# Reading a Mixed-Charge Surface: Antibody Mutations Against a DUF4314 Domain

## The chemical problem

The target is a DUF4314 domain-containing protein from Ruminococcus, and the binder is an antibody Fv, a heavy and a light variable domain. The target site mixes opposite charges at close quarters: R32 sits beside D29 and D30, with D68 also in reach. Around them lie P31, the polar residues N57, Q59 and S62, the glycines G58 and G60, and greasy patches at I43, L61, V64 and V67. A binder must answer each charge with its opposite and still fit closely.

No laboratory measurements were made: every structure and every effect on binding described here is a computational prediction.

Binder residues carry the prefix H: (heavy) or L: (light), and target residues carry none. Numbering runs sequentially along each chain. Each mutation is tested on the parent sequence, the best design so far.

Target sequence: MRITSRNEVESYRSRYPAGTRICCDCMSDDPRPVPPGTTGTVIGVDDMCSIMVSWDNGQGLSLVPGVDSFHVISQEENISESPDMGMQL

Starting design, the first parent sequence: VH: DVQLVESGGGLVQPGGSRKLSCSASGFTFSNSYFHWVRQAPEKGLEWVAYISLDGSSKYYADTVKGRFTISRDDPKNTLFLQMTSLRSEDTAMYYCVRETKGPGDTKIYFWGQGTTLTVSS VL: DIVMTQATSSVPVTPGESVSISCRSSKSLLSRRGISYLYWFLQRPGQSPQLLIYRASTRASGVPDRFSGSGSGTAFTLTISRLEAEDVGVYYCMQDLEPPITFGAGTKLELK

## H:E99R

H:E99 lies in CDR-H3, near target R32. What happens if this acid becomes a base?

Prediction: the design ranks far worse, and the parent sequence stays. In the parent, H:E99 packs against R32 and forms a salt bridge with it. With arginine, the model finds no trustworthy placement, so no new contacts can be read. The likely reason is charge: arginine would set positive against positive.

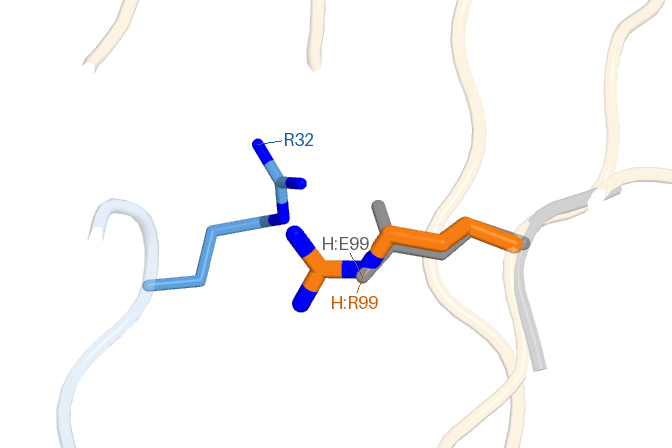
Close-up of H:E99R laid onto the earlier design's pose, with the old side chain in gray, the new one in orange and target residue R32 in blue. The close-ups each come from a single predicted structure, whose polar contacts are dashed; the text counts only contacts that most of the models share.

## L:Y37R

L:Y37 sits in CDR-L1, facing D30 and P31. Could a positively charged arginine do better beside an aspartate?

Prediction: this mutation is expected to destabilize the complex strongly, so the parent sequence is kept. Tyrosine hydrogen-bonds to D30 and packs on P31, and the arginine design yields no reliable pose. Perhaps the aromatic ring matters here in a way that an attractive charge does not replace.

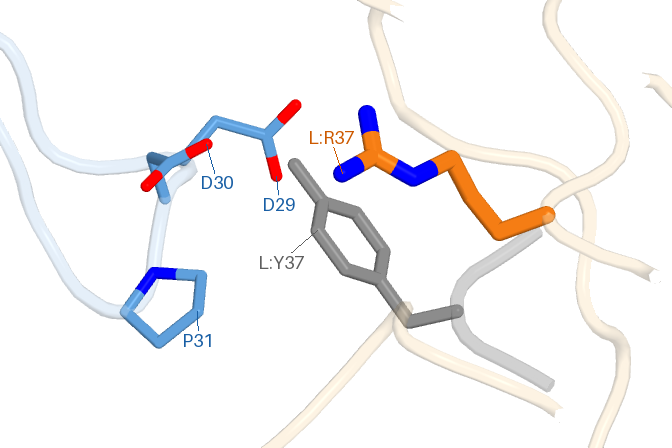
Close-up of L:Y37R, with target residues D29, D30 and P31.

## H:N31H/H:Y33F

Both positions are in CDR-H1. H:N31 has no steady target contact, while H:Y33 packs on R32. What do a histidine and a phenylalanine do in their place?

Prediction: the pair is predicted to boost binding, and this design becomes the parent sequence. H:H31 now packs on N57 and G58, and H:F33 covers Q59 as well as R32. Nearby, H:L53 gains contact with N57, while L:R33 loses its packing on D30. The larger ring at position 31 may supply useful surface, but the two mutations were made together, so neither can be credited alone.

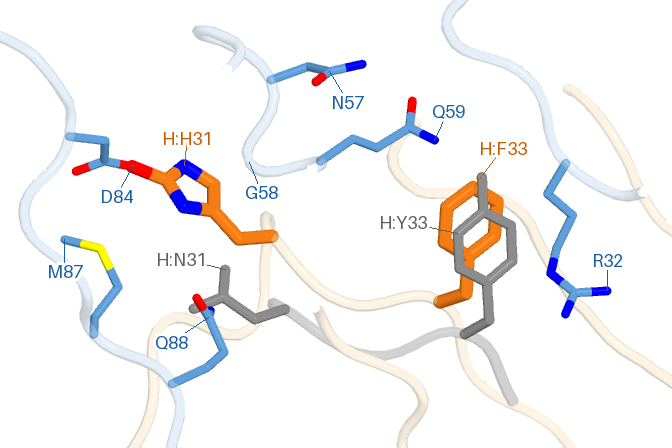
Close-up of H:Y33F and H:N31H, with target residues including R32, N57, G58 and Q59.

## H:K101R

H:K101, in CDR-H3, packs on G60. What does exchanging one positive side chain for another change?

Prediction: the design ranks better and becomes the parent sequence. H:R101 forms a salt bridge with D30, packs on L61 and shares a backbone-to-backbone hydrogen bond with G60. There are costs: it sits close to the like charge of R32, H:K107 gives up its own salt bridge with D30, and H:D105 loses packing on L61 and S62. Arginine's longer, charged side chain plausibly makes the new bridge to D30 easier.

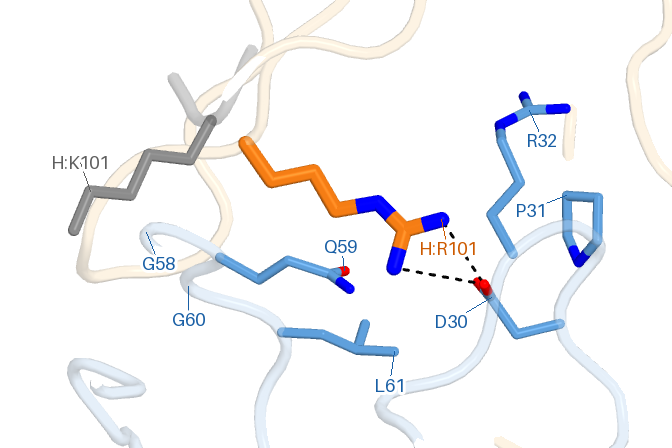
Close-up of H:K101R, with target residues including D30, R32, G60 and L61.

## H:R101Y/L:Y37H

Now the new arginine in CDR-H3 becomes tyrosine, while L:Y37 in CDR-L1 becomes histidine. Can the site absorb both?

Prediction: no; the complex is expected to be far less stable, and the parent sequence is unchanged. The parent's H:R101 bridges to D30, and its L:Y37 hydrogen-bonds to D30 and to the backbone of D29 while packing on D30 and P31. No dependable pose emerges for the double mutant. Tyrosine cannot supply the positive charge that D30 meets at H:101, though the result does not show which mutation does the harm.

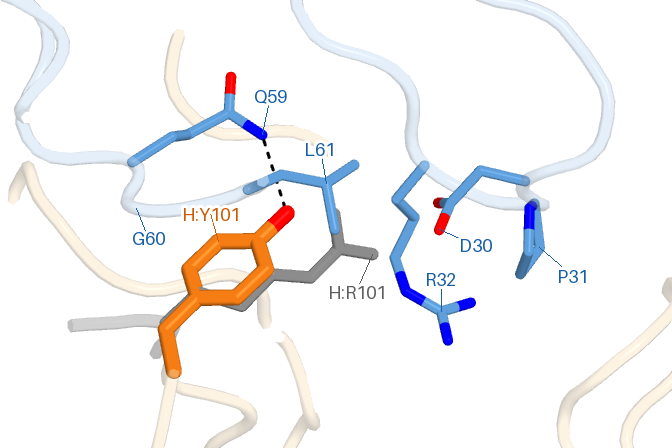
Close-up of H:R101Y, with target residues including D30, R32, G60 and L61.

## H:D105M/L:Y37R

H:D105 is a CDR-H3 acid near S62. It becomes methionine, alongside arginine at L:37. What follows?

Prediction: the design ranks far worse, leaving the parent sequence in place. H:D105 hydrogen-bonds to both the side chain and the backbone of S62, and methionine is poorly suited to replace such bonds. Yet L:Y37R alone was already predicted to be very damaging in an earlier parent, so this design says little about H:D105M. Its pose is too uncertain to interpret.

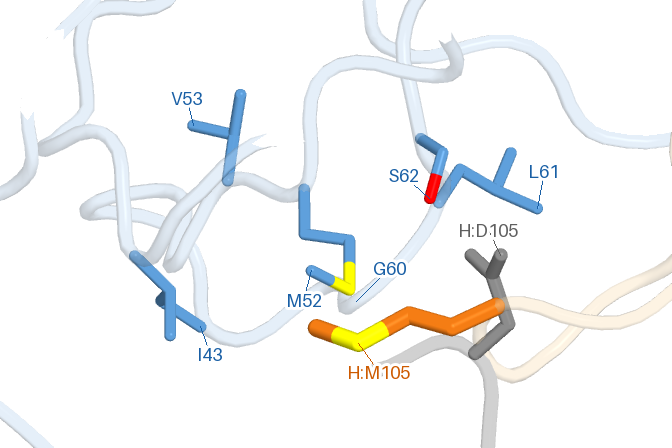
Close-up of H:D105M, with target residues including I43, G60, L61 and S62.

## L:R33P

L:R33 is at the tip of CDR-L1, amid many target residues. What if it becomes proline?

Prediction: binding is predicted to diminish sharply, and the parent sequence stands. The arginine forms a salt bridge with D68, hydrogen-bonds to the backbones of S28 and S62, and packs on M27, D29, D30, L61 and V64. Proline has neither the charge nor the length to do this, which probably explains why no convincing pose is found.

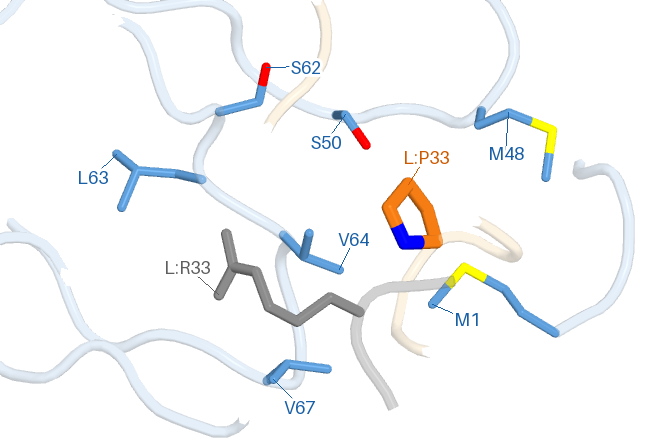
Close-up of L:R33P laid onto the earlier design's pose, with target residues including S62, V64 and V67.

## H:G102Y/L:Y37G

Here a CDR-H3 glycine gains a large ring, while L:Y37 loses its side chain entirely. Does the trade balance?

Prediction: it does not; the design ranks far worse and the parent sequence is retained. H:G102 only grazes G60, whereas L:Y37 holds D29, D30 and P31 through hydrogen bonds and packing. Glycine removes that whole side chain, a plausible cause of the loss, but the bulk added at H:102 may contribute too. The modelled pose cannot be trusted to settle it.

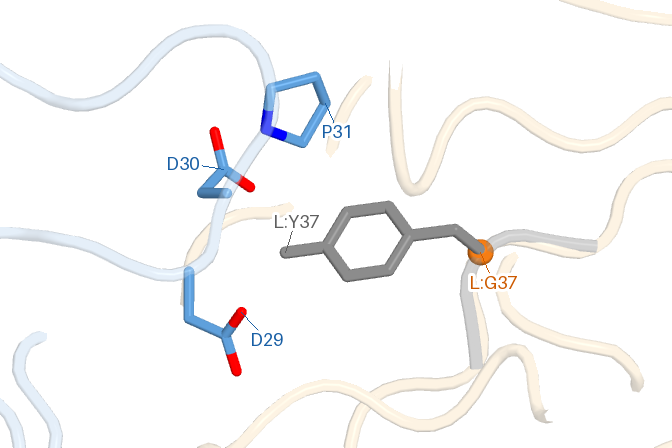
Close-up of L:Y37G laid onto the earlier design's pose, with target residues D29, D30 and P31.

## L:R32N

L:R32 neighbors L:R33 in CDR-L1. Is a shorter, uncharged asparagine enough?

Prediction: this mutation is expected to destabilize the complex by a wide margin, so the parent sequence remains. L:R32 packs on D29 and V67, and its backbone hydrogen-bonds to D29. Asparagine offers less packing surface and no positive charge near D29. Still, those few contacts do not fully explain so large a drop, and the new pose is unreliable.

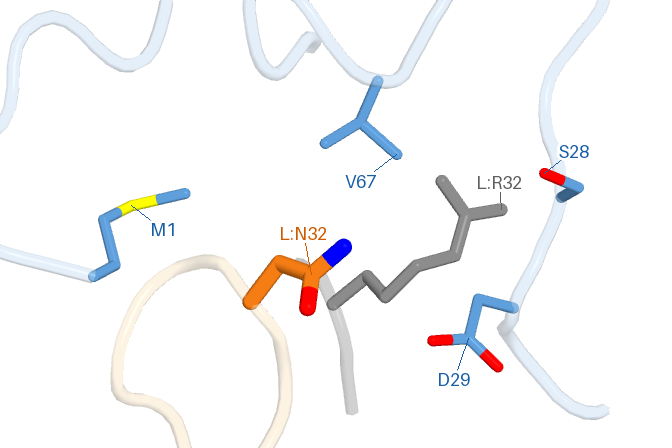
Close-up of L:R32N laid onto the earlier design's pose, with target residues M1, S28, D29 and V67.

## H:E99D

Back at H:99, opposite R32, the acid is kept but shortened. Does the length matter?

Prediction: the design ranks better, and it becomes the parent sequence. The salt bridge with R32 survives in the shorter side chain. Around it, H:R101 gains a hydrogen bond to Q59 and is no longer listed close to R32's like charge, and H:D105 packs on S62, while L:R33 loses contact with L61. A shorter acid may simply let the loop settle better.

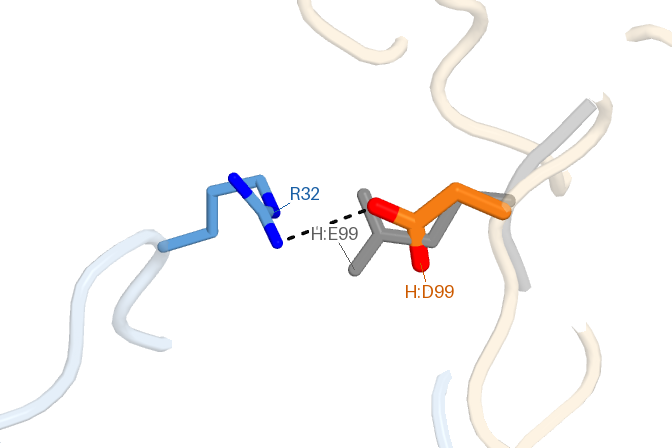
Close-up of H:E99D, with target residue R32.

## H:T100Y/H:P103I

Two more CDR-H3 positions change. H:T100 hydrogen-bonds to Q59, and H:P103 only brushes I43 and G60. What do a larger aromatic and a branched greasy side chain bring?

Prediction: together they are predicted to stabilize the complex, and the design becomes the parent sequence. H:Y100 hydrogen-bonds to the backbone of G58, and H:I103 packs on I43 and S54. In exchange, H:H31 loses packing on N57, H:D105 loses it on S62, and H:R101 again lies near R32. Greasy isoleucine suits I43, but the benefit cannot be divided between the two mutations.

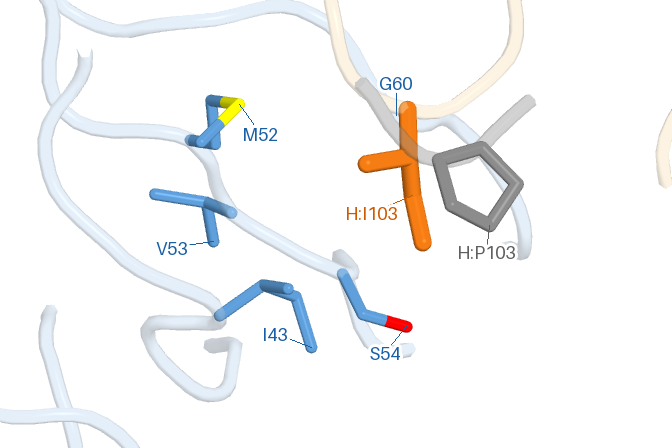
Close-up of H:P103I, with target residues including I43, S54 and G60.

## H:I103M

Methionine is also greasy, but longer and unbranched. Can it stand in for isoleucine at H:103?

Prediction: the design ranks worse, and the parent sequence holds. H:M103 packs on S54 and G60 but no longer on I43. Elsewhere, the hydrogen bonds from H:H31 to Q59 and from H:Y100 to G58 disappear, as does the salt bridge between H:R101 and D30. The flexible side chain may fit this spot less well.

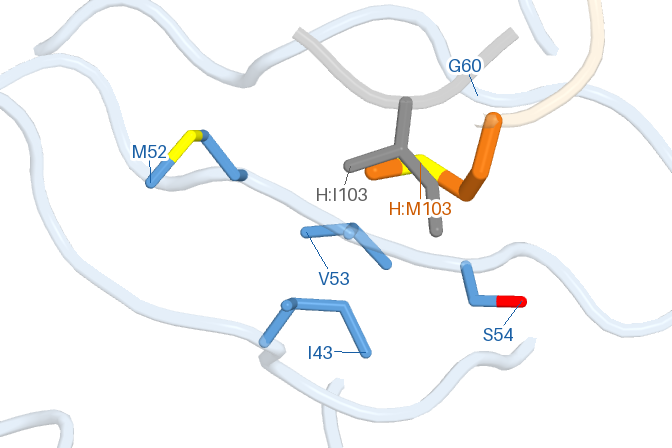
Close-up of H:I103M, with target residues including I43, S54 and G60.

## H:H35R/H:Y50R

H:H35 in CDR-H1 scarcely reaches R32, and H:Y50 in CDR-H2 packs on it. What if both become arginine?

Prediction: binding is predicted to fall drastically, and the parent sequence is unchanged. No credible pose results. Two added positive charges near R32 would be expected to repel it, and H:Y50's aromatic packing is lost as well. The separate effects remain unknown.

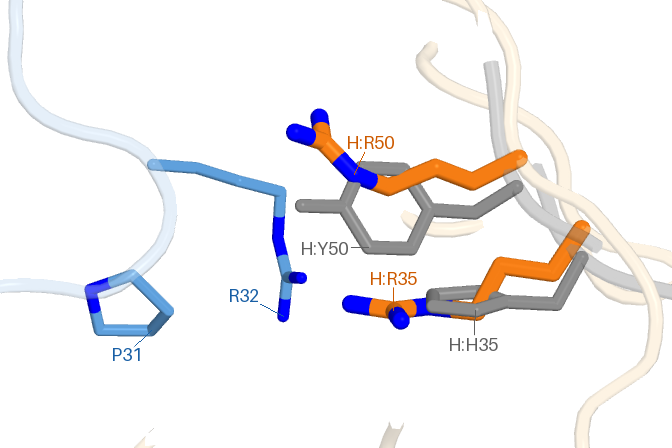
Close-up of H:Y50R and H:H35R laid onto the earlier design's pose, with target residues P31 and R32.

## H:G102D

H:G102 lightly touches G60 and L61. Does a negative charge here matter?

Prediction: hardly; the design ranks about level with the parent sequence, which is kept. H:D102 makes the same light touches. H:H31 regains N57 and H:Y100 packs on G58, while H:L53 loses Q59 and H:R101 loses its packing on R32. These small exchanges seem to cancel.

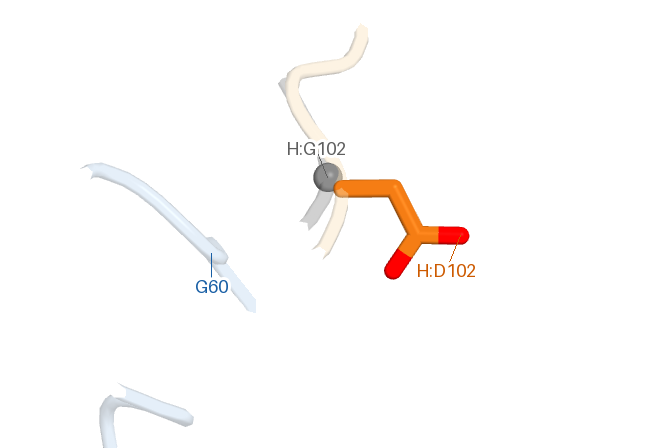
Close-up of H:G102D, with target residue G60.

## H:D105E

Glutamate keeps the charge of H:D105 and adds length. Is the charge what counts?

Prediction: not by itself, it seems; the design ranks worse, and the parent sequence stays. H:D105 hydrogen-bonds to the side chain and backbone of S62, whereas H:E105 has no steady target contact. The extra length probably spoils the fit. The H:R101 salt bridge with D30 is also lost, along with hydrogen bonds from H:H31 and H:Y100.

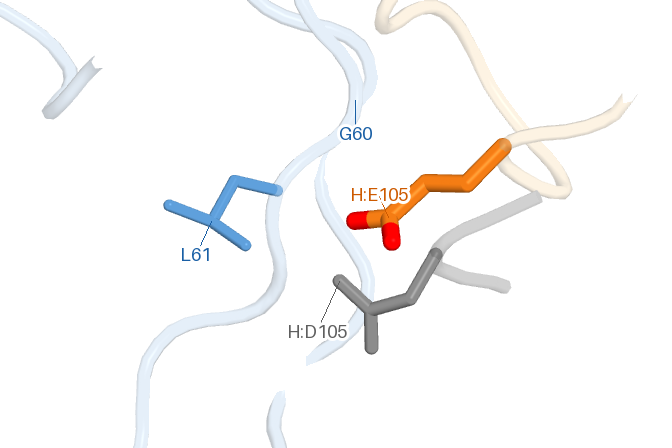
Close-up of H:D105E, with the old binder laid onto the new pose and target residues G60 and L61.

## The best design

The overall best is the parent carrying H:N31H, H:Y33F, H:E99D, H:T100Y, H:K101R and H:P103I. It is predicted to rank far better than the starting design.

Final design: VH: DVQLVESGGGLVQPGGSRKLSCSASGFTFSHSFFHWVRQAPEKGLEWVAYISLDGSSKYYADTVKGRFTISRDDPKNTLFLQMTSLRSEDTAMYYCVRDYRGIGDTKIYFWGQGTTLTVSS VL: DIVMTQATSSVPVTPGESVSISCRSSKSLLSRRGISYLYWFLQRPGQSPQLLIYRASTRASGVPDRFSGSGSGTAFTLTISRLEAEDVGVYYCMQDLEPPITFGAGTKLELK

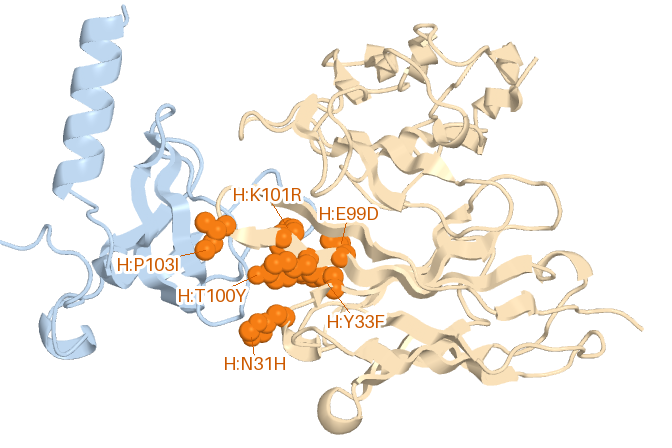
The whole final complex, with the target in pale blue, the binder in pale orange and the side chains that differ from the start as orange spheres.

## What this target wants from a binder

The predictions favor matching each charge with its opposite. Facing R32, H:99 should be a short acid: aspartate ranks above glutamate, and arginine fails badly. Facing D30, H:101 favors arginine over lysine; tyrosine was tried only beside a second mutation, so its own effect is open. Arginine is also the better choice at L:33 than proline, and at L:32 than asparagine.

Shape matters as much as charge. H:105 favors aspartate, whose hydrogen bonds to S62 are lost with glutamate. L:37 favors tyrosine: arginine alone is predicted to be very harmful, while histidine and glycine appeared only in failed pairs. At H:103, isoleucine is preferred to methionine near I43. Histidine at H:31 with phenylalanine at H:33, and tyrosine at H:100 with isoleucine at H:103, are supported as pairs only.

H:102 tolerates aspartate but gains nothing from it. The main thing to avoid is new positive charge close to R32, as the H:99 result suggests and the H:35/H:50 pair agrees.